Biochemist: The starting design is an antibody Fv against a nitrate reductase sequence from Alcaligenaceae.

Target: MAGESNHGKSYQHLRVAMRIASLLVRTGNMIEAEQAVSAIPGVEIHARDEKSGTLLVTVEDGEGYAVADSLSAISLAKPVLCATLIYEHTEELPEPMGA

Starting design: VH: EVKLVESGPELKKPGETVKISCKASGFTFTKAFINWVKQAPGKGLKWMGWINTSSGLTTYADDFKGRFAFSLETSASTAYLQINNLKNEDTATYFCARAEKRINVMDYWGQGTTLTVSS VL: DIVMTQAPATLSVTPGDRVSLSCRASQSVLIFFYWYQQKSHESPRLLLKYTSTLASGIPSRFSGSGSGSDFTLTINSVEPEDVGMYYCQNQIGLPYTFGGGTKLEIK

How does it sit?

Structural biologist: Every structure and binding change here is computed, with no measurement to confirm it. Numbering is sequential along each chain; HC and LC mark heavy and light chain residues, and unmarked residues are the target's. HC Phe33, HC Trp50 and HC Leu57 cover the helix bearing Gln35 and Ala39, while HC Arg102 pairs with Glu44 and Glu60. LC Phe32 and LC Tyr50 meet the loop residue Pro41.

Biochemist: Does the LC phenylalanine 32 to valine mutant bind less or more avidly?

Structural biologist: Less avidly, by prediction. The ring lies against Pro41, Asp69 and Ala73, whereas valine meets Ile86 in a different pose. The larger side chain probably helps seat the antibody. We keep the parent sequence, our best so far, unless a mutant improves on it.

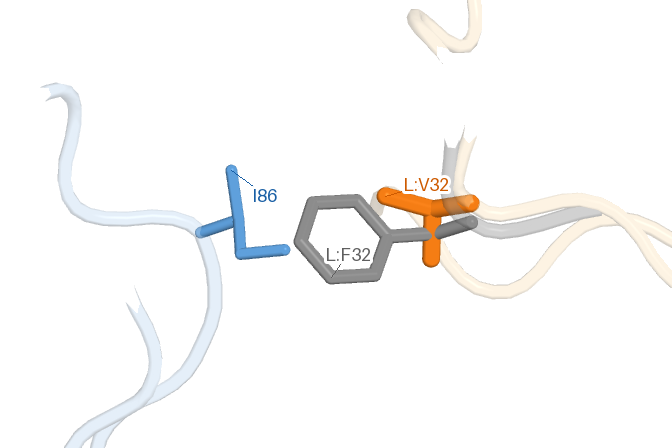
LC phenylalanine 32 to valine near Ile86, with the old binder overlaid on the new pose, old side chain gray, new orange and target blue. Here and below, any dashes link polar atoms that lie close in one sampled model; the text follows the consensus of the predictions, so the two can differ.

Biochemist: What do HC lysine 101 to tyrosine and LC tyrosine 50 to aspartate do to the interaction?

Structural biologist: They are predicted to loosen it greatly, leaving no reliable pose. HC Lys101 only grazes Ser38, but LC Tyr50 covers Pro41, Glu63, Gly64 and Tyr65. Aspartate may be repelled by Glu63, though neither mutation is isolated.

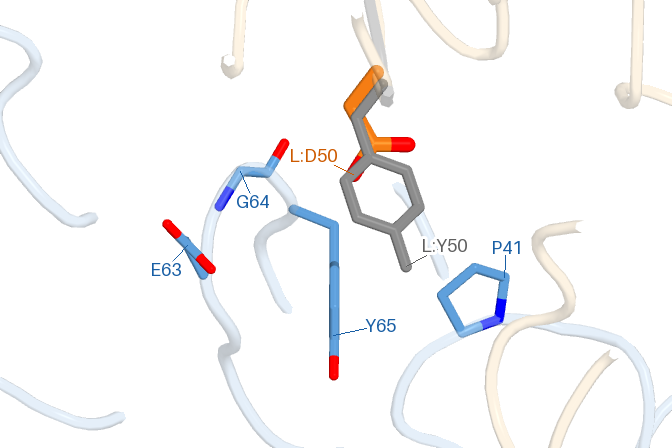
LC tyrosine 50 to aspartate, overlaid on the earlier pose near Pro41 and Glu63.

Biochemist: Suppose we have LC tyrosine 50 to phenylalanine. Is the binder poorer?

Structural biologist: No, it is predicted to be about as good, and tyrosine stays. The ring still meets Pro41, Gly64 and Tyr65, although it loses Glu63 and LC Ile31 leaves Tyr65. The hydroxyl appears dispensable.

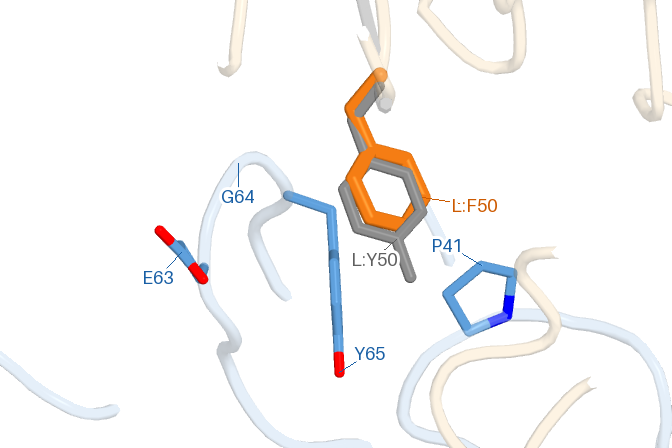
LC tyrosine 50 to phenylalanine beside Pro41, Glu63, Gly64 and Tyr65.

Biochemist: Does HC asparagine 52 to leucine improve recognition?

Structural biologist: Yes, predicted recognition improves, and this becomes the parent sequence. Neither residue touches the target steadily. However, HC Leu57 gains Glu34, HC Thr59 gains Gln35, and HC Lys101 hydrogen-bonds to the Ser38 backbone. Leucine may act indirectly, by settling the surrounding loops.

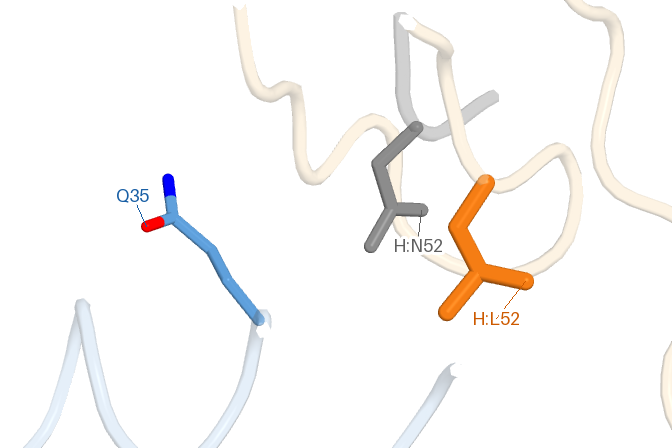
HC asparagine 52 to leucine, shown with Gln35.

Biochemist: With LC phenylalanine 32 to methionine and LC tyrosine 50 to leucine, is binding less or more avid?

Structural biologist: Far less avid, by prediction, with no dependable pose. Both rings around Pro41 disappear together. The replacements are hydrophobic, which suggests that shape matters here too.

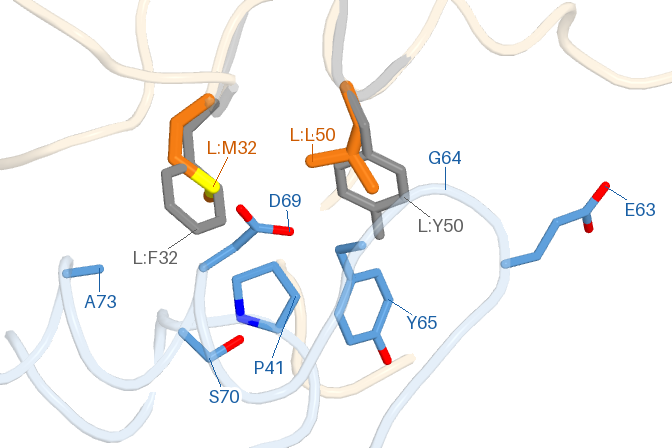
LC phenylalanine 32 to methionine and LC tyrosine 50 to leucine, overlaid on the earlier pose around Pro41.

Biochemist: Say what HC phenylalanine 33 to asparagine does to the interaction.

Structural biologist: It sharply loosens the modelled interaction. Phenylalanine rests on Ser38 and Ala39; the smaller, polar asparagine just brushes Ser38. HC Lys101 also loses Ser38 and HC Thr59 loses Gln35, so the ring may support neighbouring contacts.

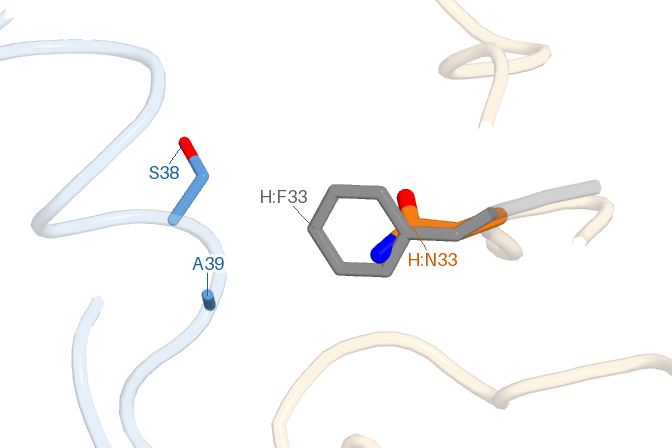
HC phenylalanine 33 to asparagine beside Ser38 and Ala39.

Biochemist: Suppose HC phenylalanine 33 to asparagine comes with LC tyrosine 96 to tryptophan. Is that a poorer binder?

Structural biologist: Yes, predicted to be far poorer than the parent sequence. LC Trp96 presses against Ala39, which tyrosine only skims, but HC Asn33 has no lasting contact. HC Trp50 trades Gln35 for Ser38, and HC Asn104 bonds to the Ser38 backbone as HC Lys101 lets go. These gains apparently cannot replace the missing ring.

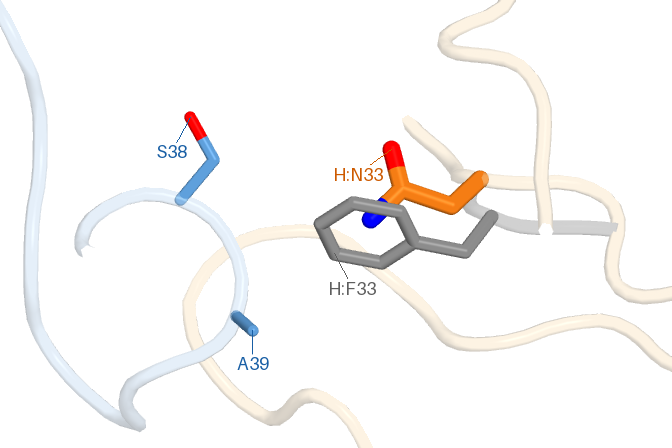
HC phenylalanine 33 to asparagine, shown with Ser38 and Ala39.

Biochemist: Do HC leucine 57 to tryptophan and HC threonine 59 to tyrosine improve recognition?

Structural biologist: No, computed recognition worsens greatly, and the pose is uncertain. Both original residues touch Gln35, and the leucine also meets Glu34. Two bulky rings may crowd this helix.

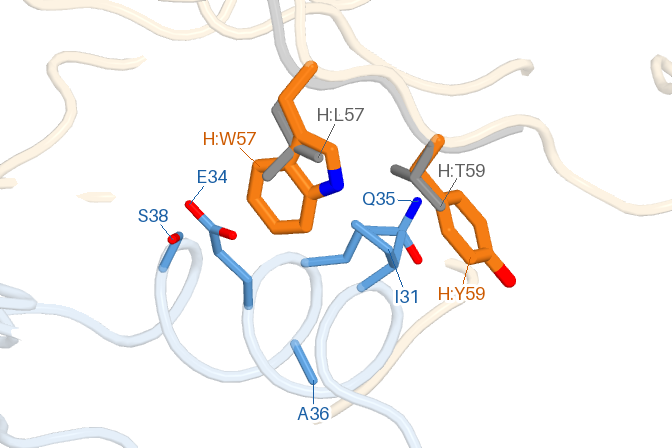
HC leucine 57 to tryptophan and HC threonine 59 to tyrosine, overlaid on the earlier pose near Glu34 and Gln35.

Biochemist: Is binding less or more avid with HC tryptophan 50 to serine and HC lysine 101 to serine?

Structural biologist: Less avid, as modelled. HC Ser50 loses the tryptophan's packing against Gln35 and Ala39. HC Ser101 hardly reaches Ser38, whereas lysine bonds to the backbones of Ser38 and Val43. LC Leu94 gains Ala36, but either shortened side chain could outweigh that.

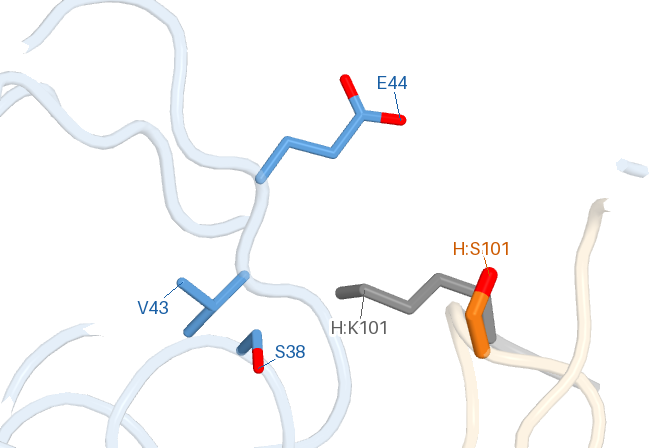
HC lysine 101 to serine near Ser38, Val43 and Glu44.

Biochemist: What do HC threonine 58 to methionine and LC phenylalanine 32 to arginine do to the interaction?

Structural biologist: They are expected to loosen it severely, and no trustworthy pose emerges. In the parent sequence, the HC Thr58 backbone bonds to Gln35 and LC Phe32 covers Pro41 and Ala73. Arginine's charge may suit those nonpolar residues poorly, but methionine could contribute.

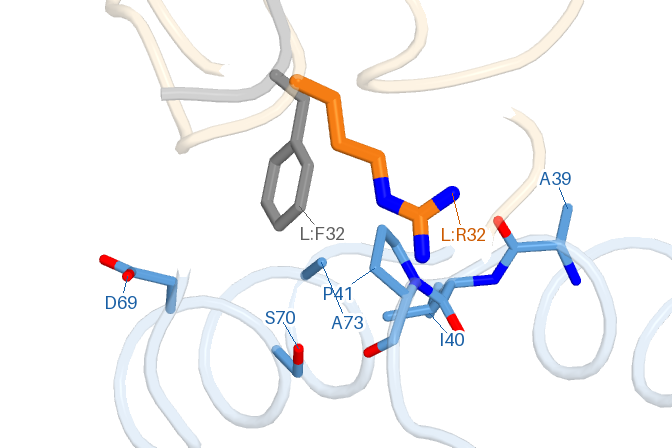
LC phenylalanine 32 to arginine, overlaid on the earlier pose near Pro41, Asp69 and Ala73.

Biochemist: Would HC isoleucine 103 to leucine make a poorer binder?

Structural biologist: Yes, a far poorer one, by prediction. Isoleucine only grazes Pro41 and Tyr65, and leucine holds no steady contact. The pose shifts, separating HC Thr59 from Gln35, LC Thr53 from Glu63 and LC Ile92 from Ala73. Isoleucine's branching near the backbone may help shape this loop.

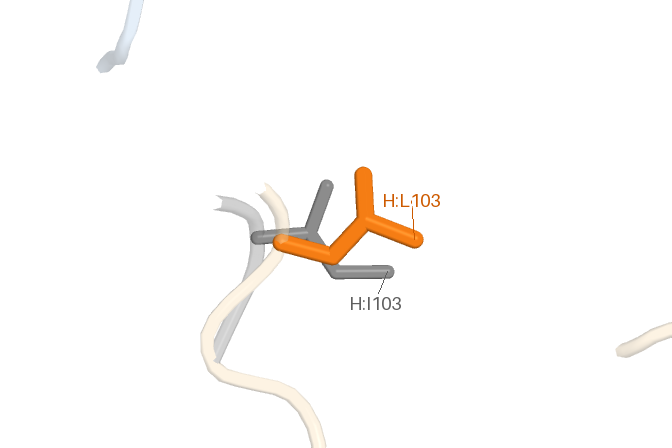
HC isoleucine 103 to leucine, with the old binder overlaid on the new pose.

Biochemist: Do HC arginine 102 to valine and HC asparagine 104 to alanine improve recognition?

Structural biologist: No, predicted recognition is much worse, without a settled pose. Arginine forms a salt bridge with Glu60 and bonds to the Gly42 and Asp61 backbones; asparagine bonds to the Ala39 backbone. Neither new side chain can hydrogen-bond, a plausible cause.

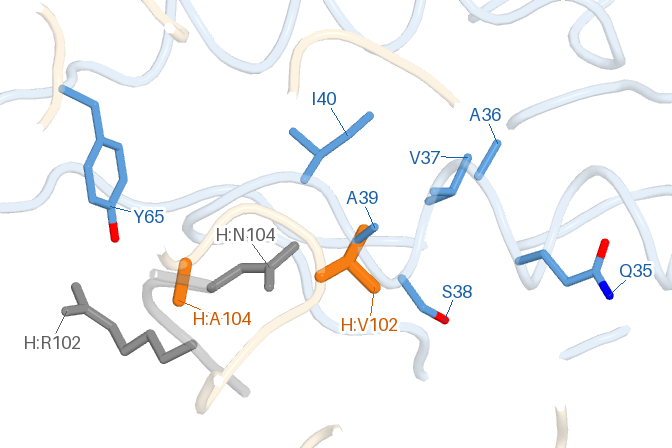
HC arginine 102 to valine and HC asparagine 104 to alanine, overlaid on the earlier pose near Ala39 and Tyr65.

Biochemist: With HC isoleucine 103 to proline and LC isoleucine 31 to valine, is binding less or more avid?

Structural biologist: Less avid, as computed. Proline keeps the faint contacts with Pro41 and Tyr65, while the shorter valine retains Asp69 but loses Tyr65. HC Lys101 leaves Ser38, and HC Arg102 gains Glu44 but loses its Gly42 bond, perhaps because proline constrains the loop.

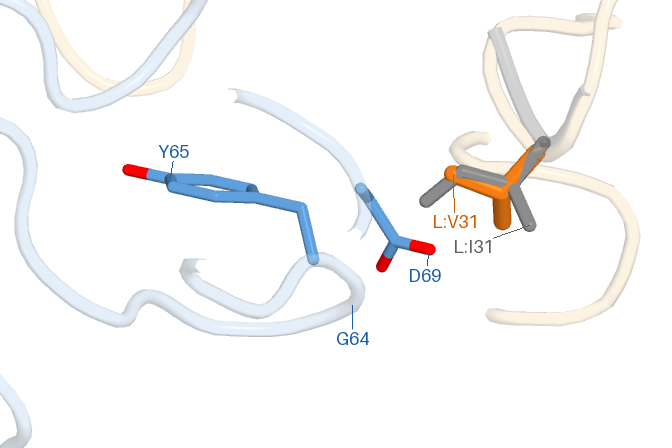
LC isoleucine 31 to valine beside Gly64, Tyr65 and Asp69.

Biochemist: Say what HC asparagine 104 to glutamate does to the interaction.

Structural biologist: It greatly loosens the predicted interaction, leaving the placement uncertain. Asparagine nestles against Ala39 and hydrogen-bonds to its backbone. Glutamate is longer, charged and unable to donate a hydrogen bond, so probably fits badly.

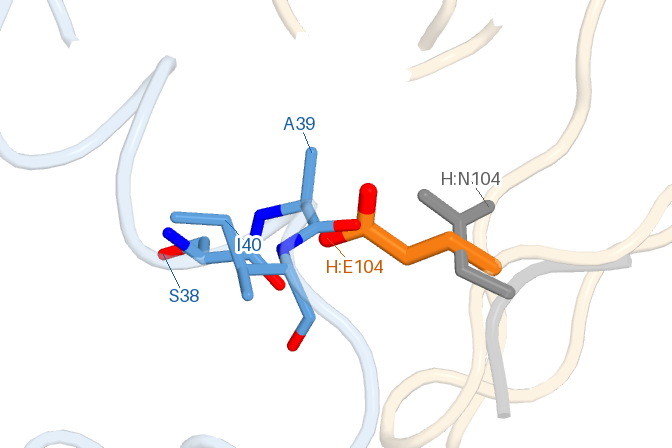
HC asparagine 104 to glutamate, overlaid on the earlier pose near Ser38, Ala39 and Ile40.

Biochemist: Suppose we have HC phenylalanine 33 to serine and LC leucine 94 to glutamine. Is the binder poorer?

Structural biologist: Yes, much poorer in the prediction. Serine gives up Ser38 and Ala39, and glutamine only skims Gln35 and Ala39, where leucine rests against Gln35. HC Thr59 and HC Lys101 lose contacts too, echoing the earlier removal of this ring alone.

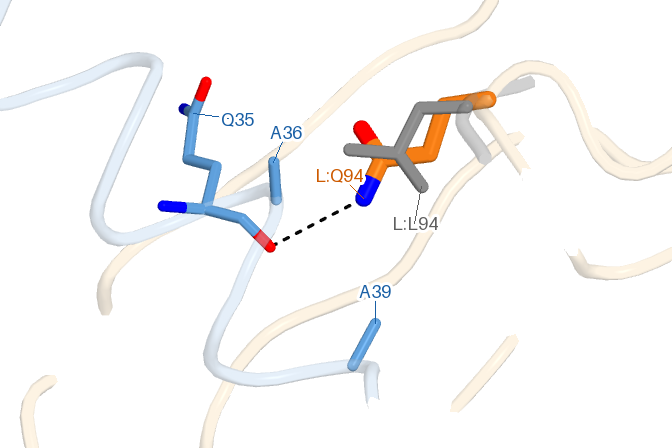
LC leucine 94 to glutamine beside Gln35, Ala36 and Ala39.

Biochemist: Do LC isoleucine 92 to proline and LC leucine 94 to phenylalanine improve recognition?

Structural biologist: No, modelled recognition falls steeply, with no convincing pose. The original residues touch Ala73 and Gln35, respectively. Proline might distort their shared loop, but this pair cannot separate the two effects.

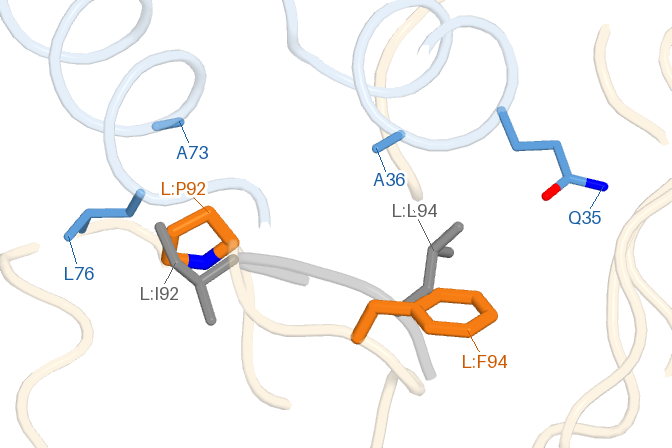
LC isoleucine 92 to proline and LC leucine 94 to phenylalanine, overlaid on the earlier pose near Gln35 and Ala73.

Biochemist: Does the HC leucine 57 to tyrosine mutant bind less or more avidly?

Structural biologist: Far less avidly, by prediction. Tyrosine keeps Gln35 but loses Glu34. The HC Phe33 packing and HC Lys101 bond at Ser38 also go, as does the HC Thr59 contact with Gln35. A ring here seems to disturb the fit along the helix.

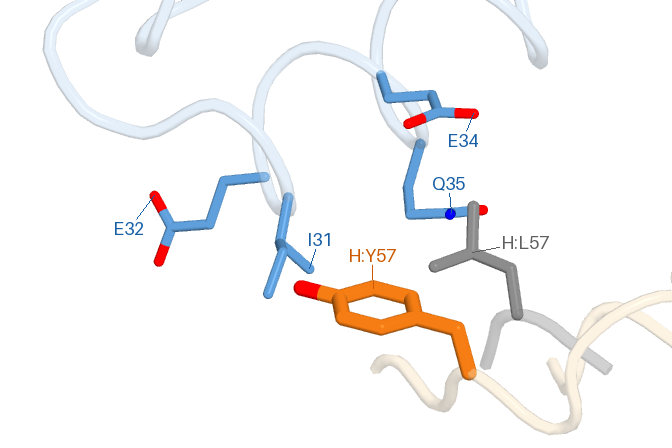
HC leucine 57 to tyrosine near Ile31, Glu34 and Gln35.

Biochemist: What do HC arginine 102 to lysine and LC leucine 94 to phenylalanine do to the interaction?

Structural biologist: They tighten the predicted interaction, and both are kept. Lysine preserves the Gly42 backbone bond and Glu60 salt bridge and adds packing against Glu60, though the Asp61 bond goes and HC Thr59 leaves Gln35. Phenylalanine extends from Gln35 onto Ala36 and Ala39, whose small side chains may accommodate a ring. Neither mutation earns sole credit, but LC Pro92 now looks the likelier problem in the earlier pair.

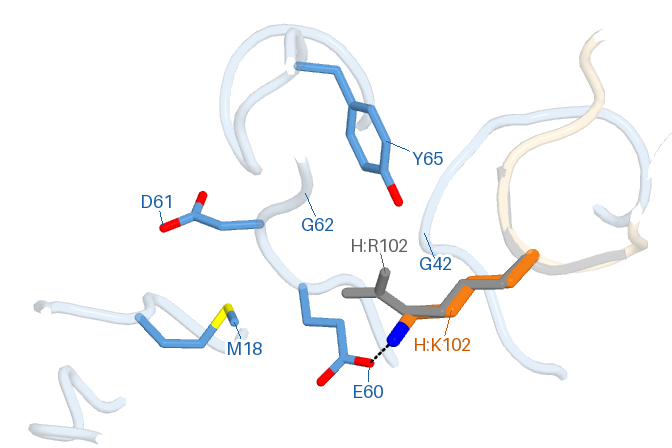
HC arginine 102 to lysine beside Gly42, Glu60 and Asp61.

Biochemist: Which design is best overall?

Structural biologist: The one combining HC asparagine 52 to leucine, HC arginine 102 to lysine and LC leucine 94 to phenylalanine. It is predicted to be far better than the start, with a confidently modelled interface.

Final design: VH: EVKLVESGPELKKPGETVKISCKASGFTFTKAFINWVKQAPGKGLKWMGWILTSSGLTTYADDFKGRFAFSLETSASTAYLQINNLKNEDTATYFCARAEKKINVMDYWGQGTTLTVSS VL: DIVMTQAPATLSVTPGDRVSLSCRASQSVLIFFYWYQQKSHESPRLLLKYTSTLASGIPSRFSGSGSGSDFTLTINSVEPEDVGMYYCQNQIGFPYTFGGGTKLEIK

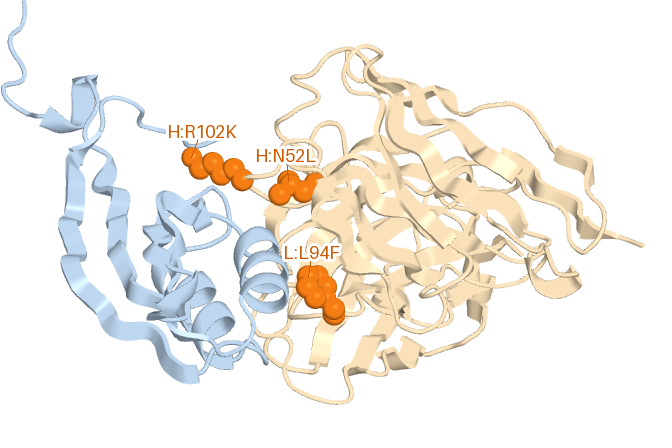
The final complex, with the target pale blue, the binder pale orange and the mutated side chains as orange spheres.

Biochemist: What does this target want from a binder?

Structural biologist: The predictions favor aromatic rings on two patches: HC Phe33, probably with HC Trp50 and LC Phe94, along Gln35 to Ala39, and LC Phe32 with tyrosine or phenylalanine at LC 50 around Pro41. They favor hydrogen-bond donors at HC 101 and HC 104 for the target's backbone, and apparently a positive charge at HC 102 for Glu60. HC Leu52 and HC Ile103 are preferred despite little direct contact. They argue against shrinking those rings, putting an aromatic in place of HC Leu57, or making HC 104 acidic. Less certainly, since the evidence comes from paired mutations, they discourage aspartate at LC 50 and proline at HC 103 or LC 92.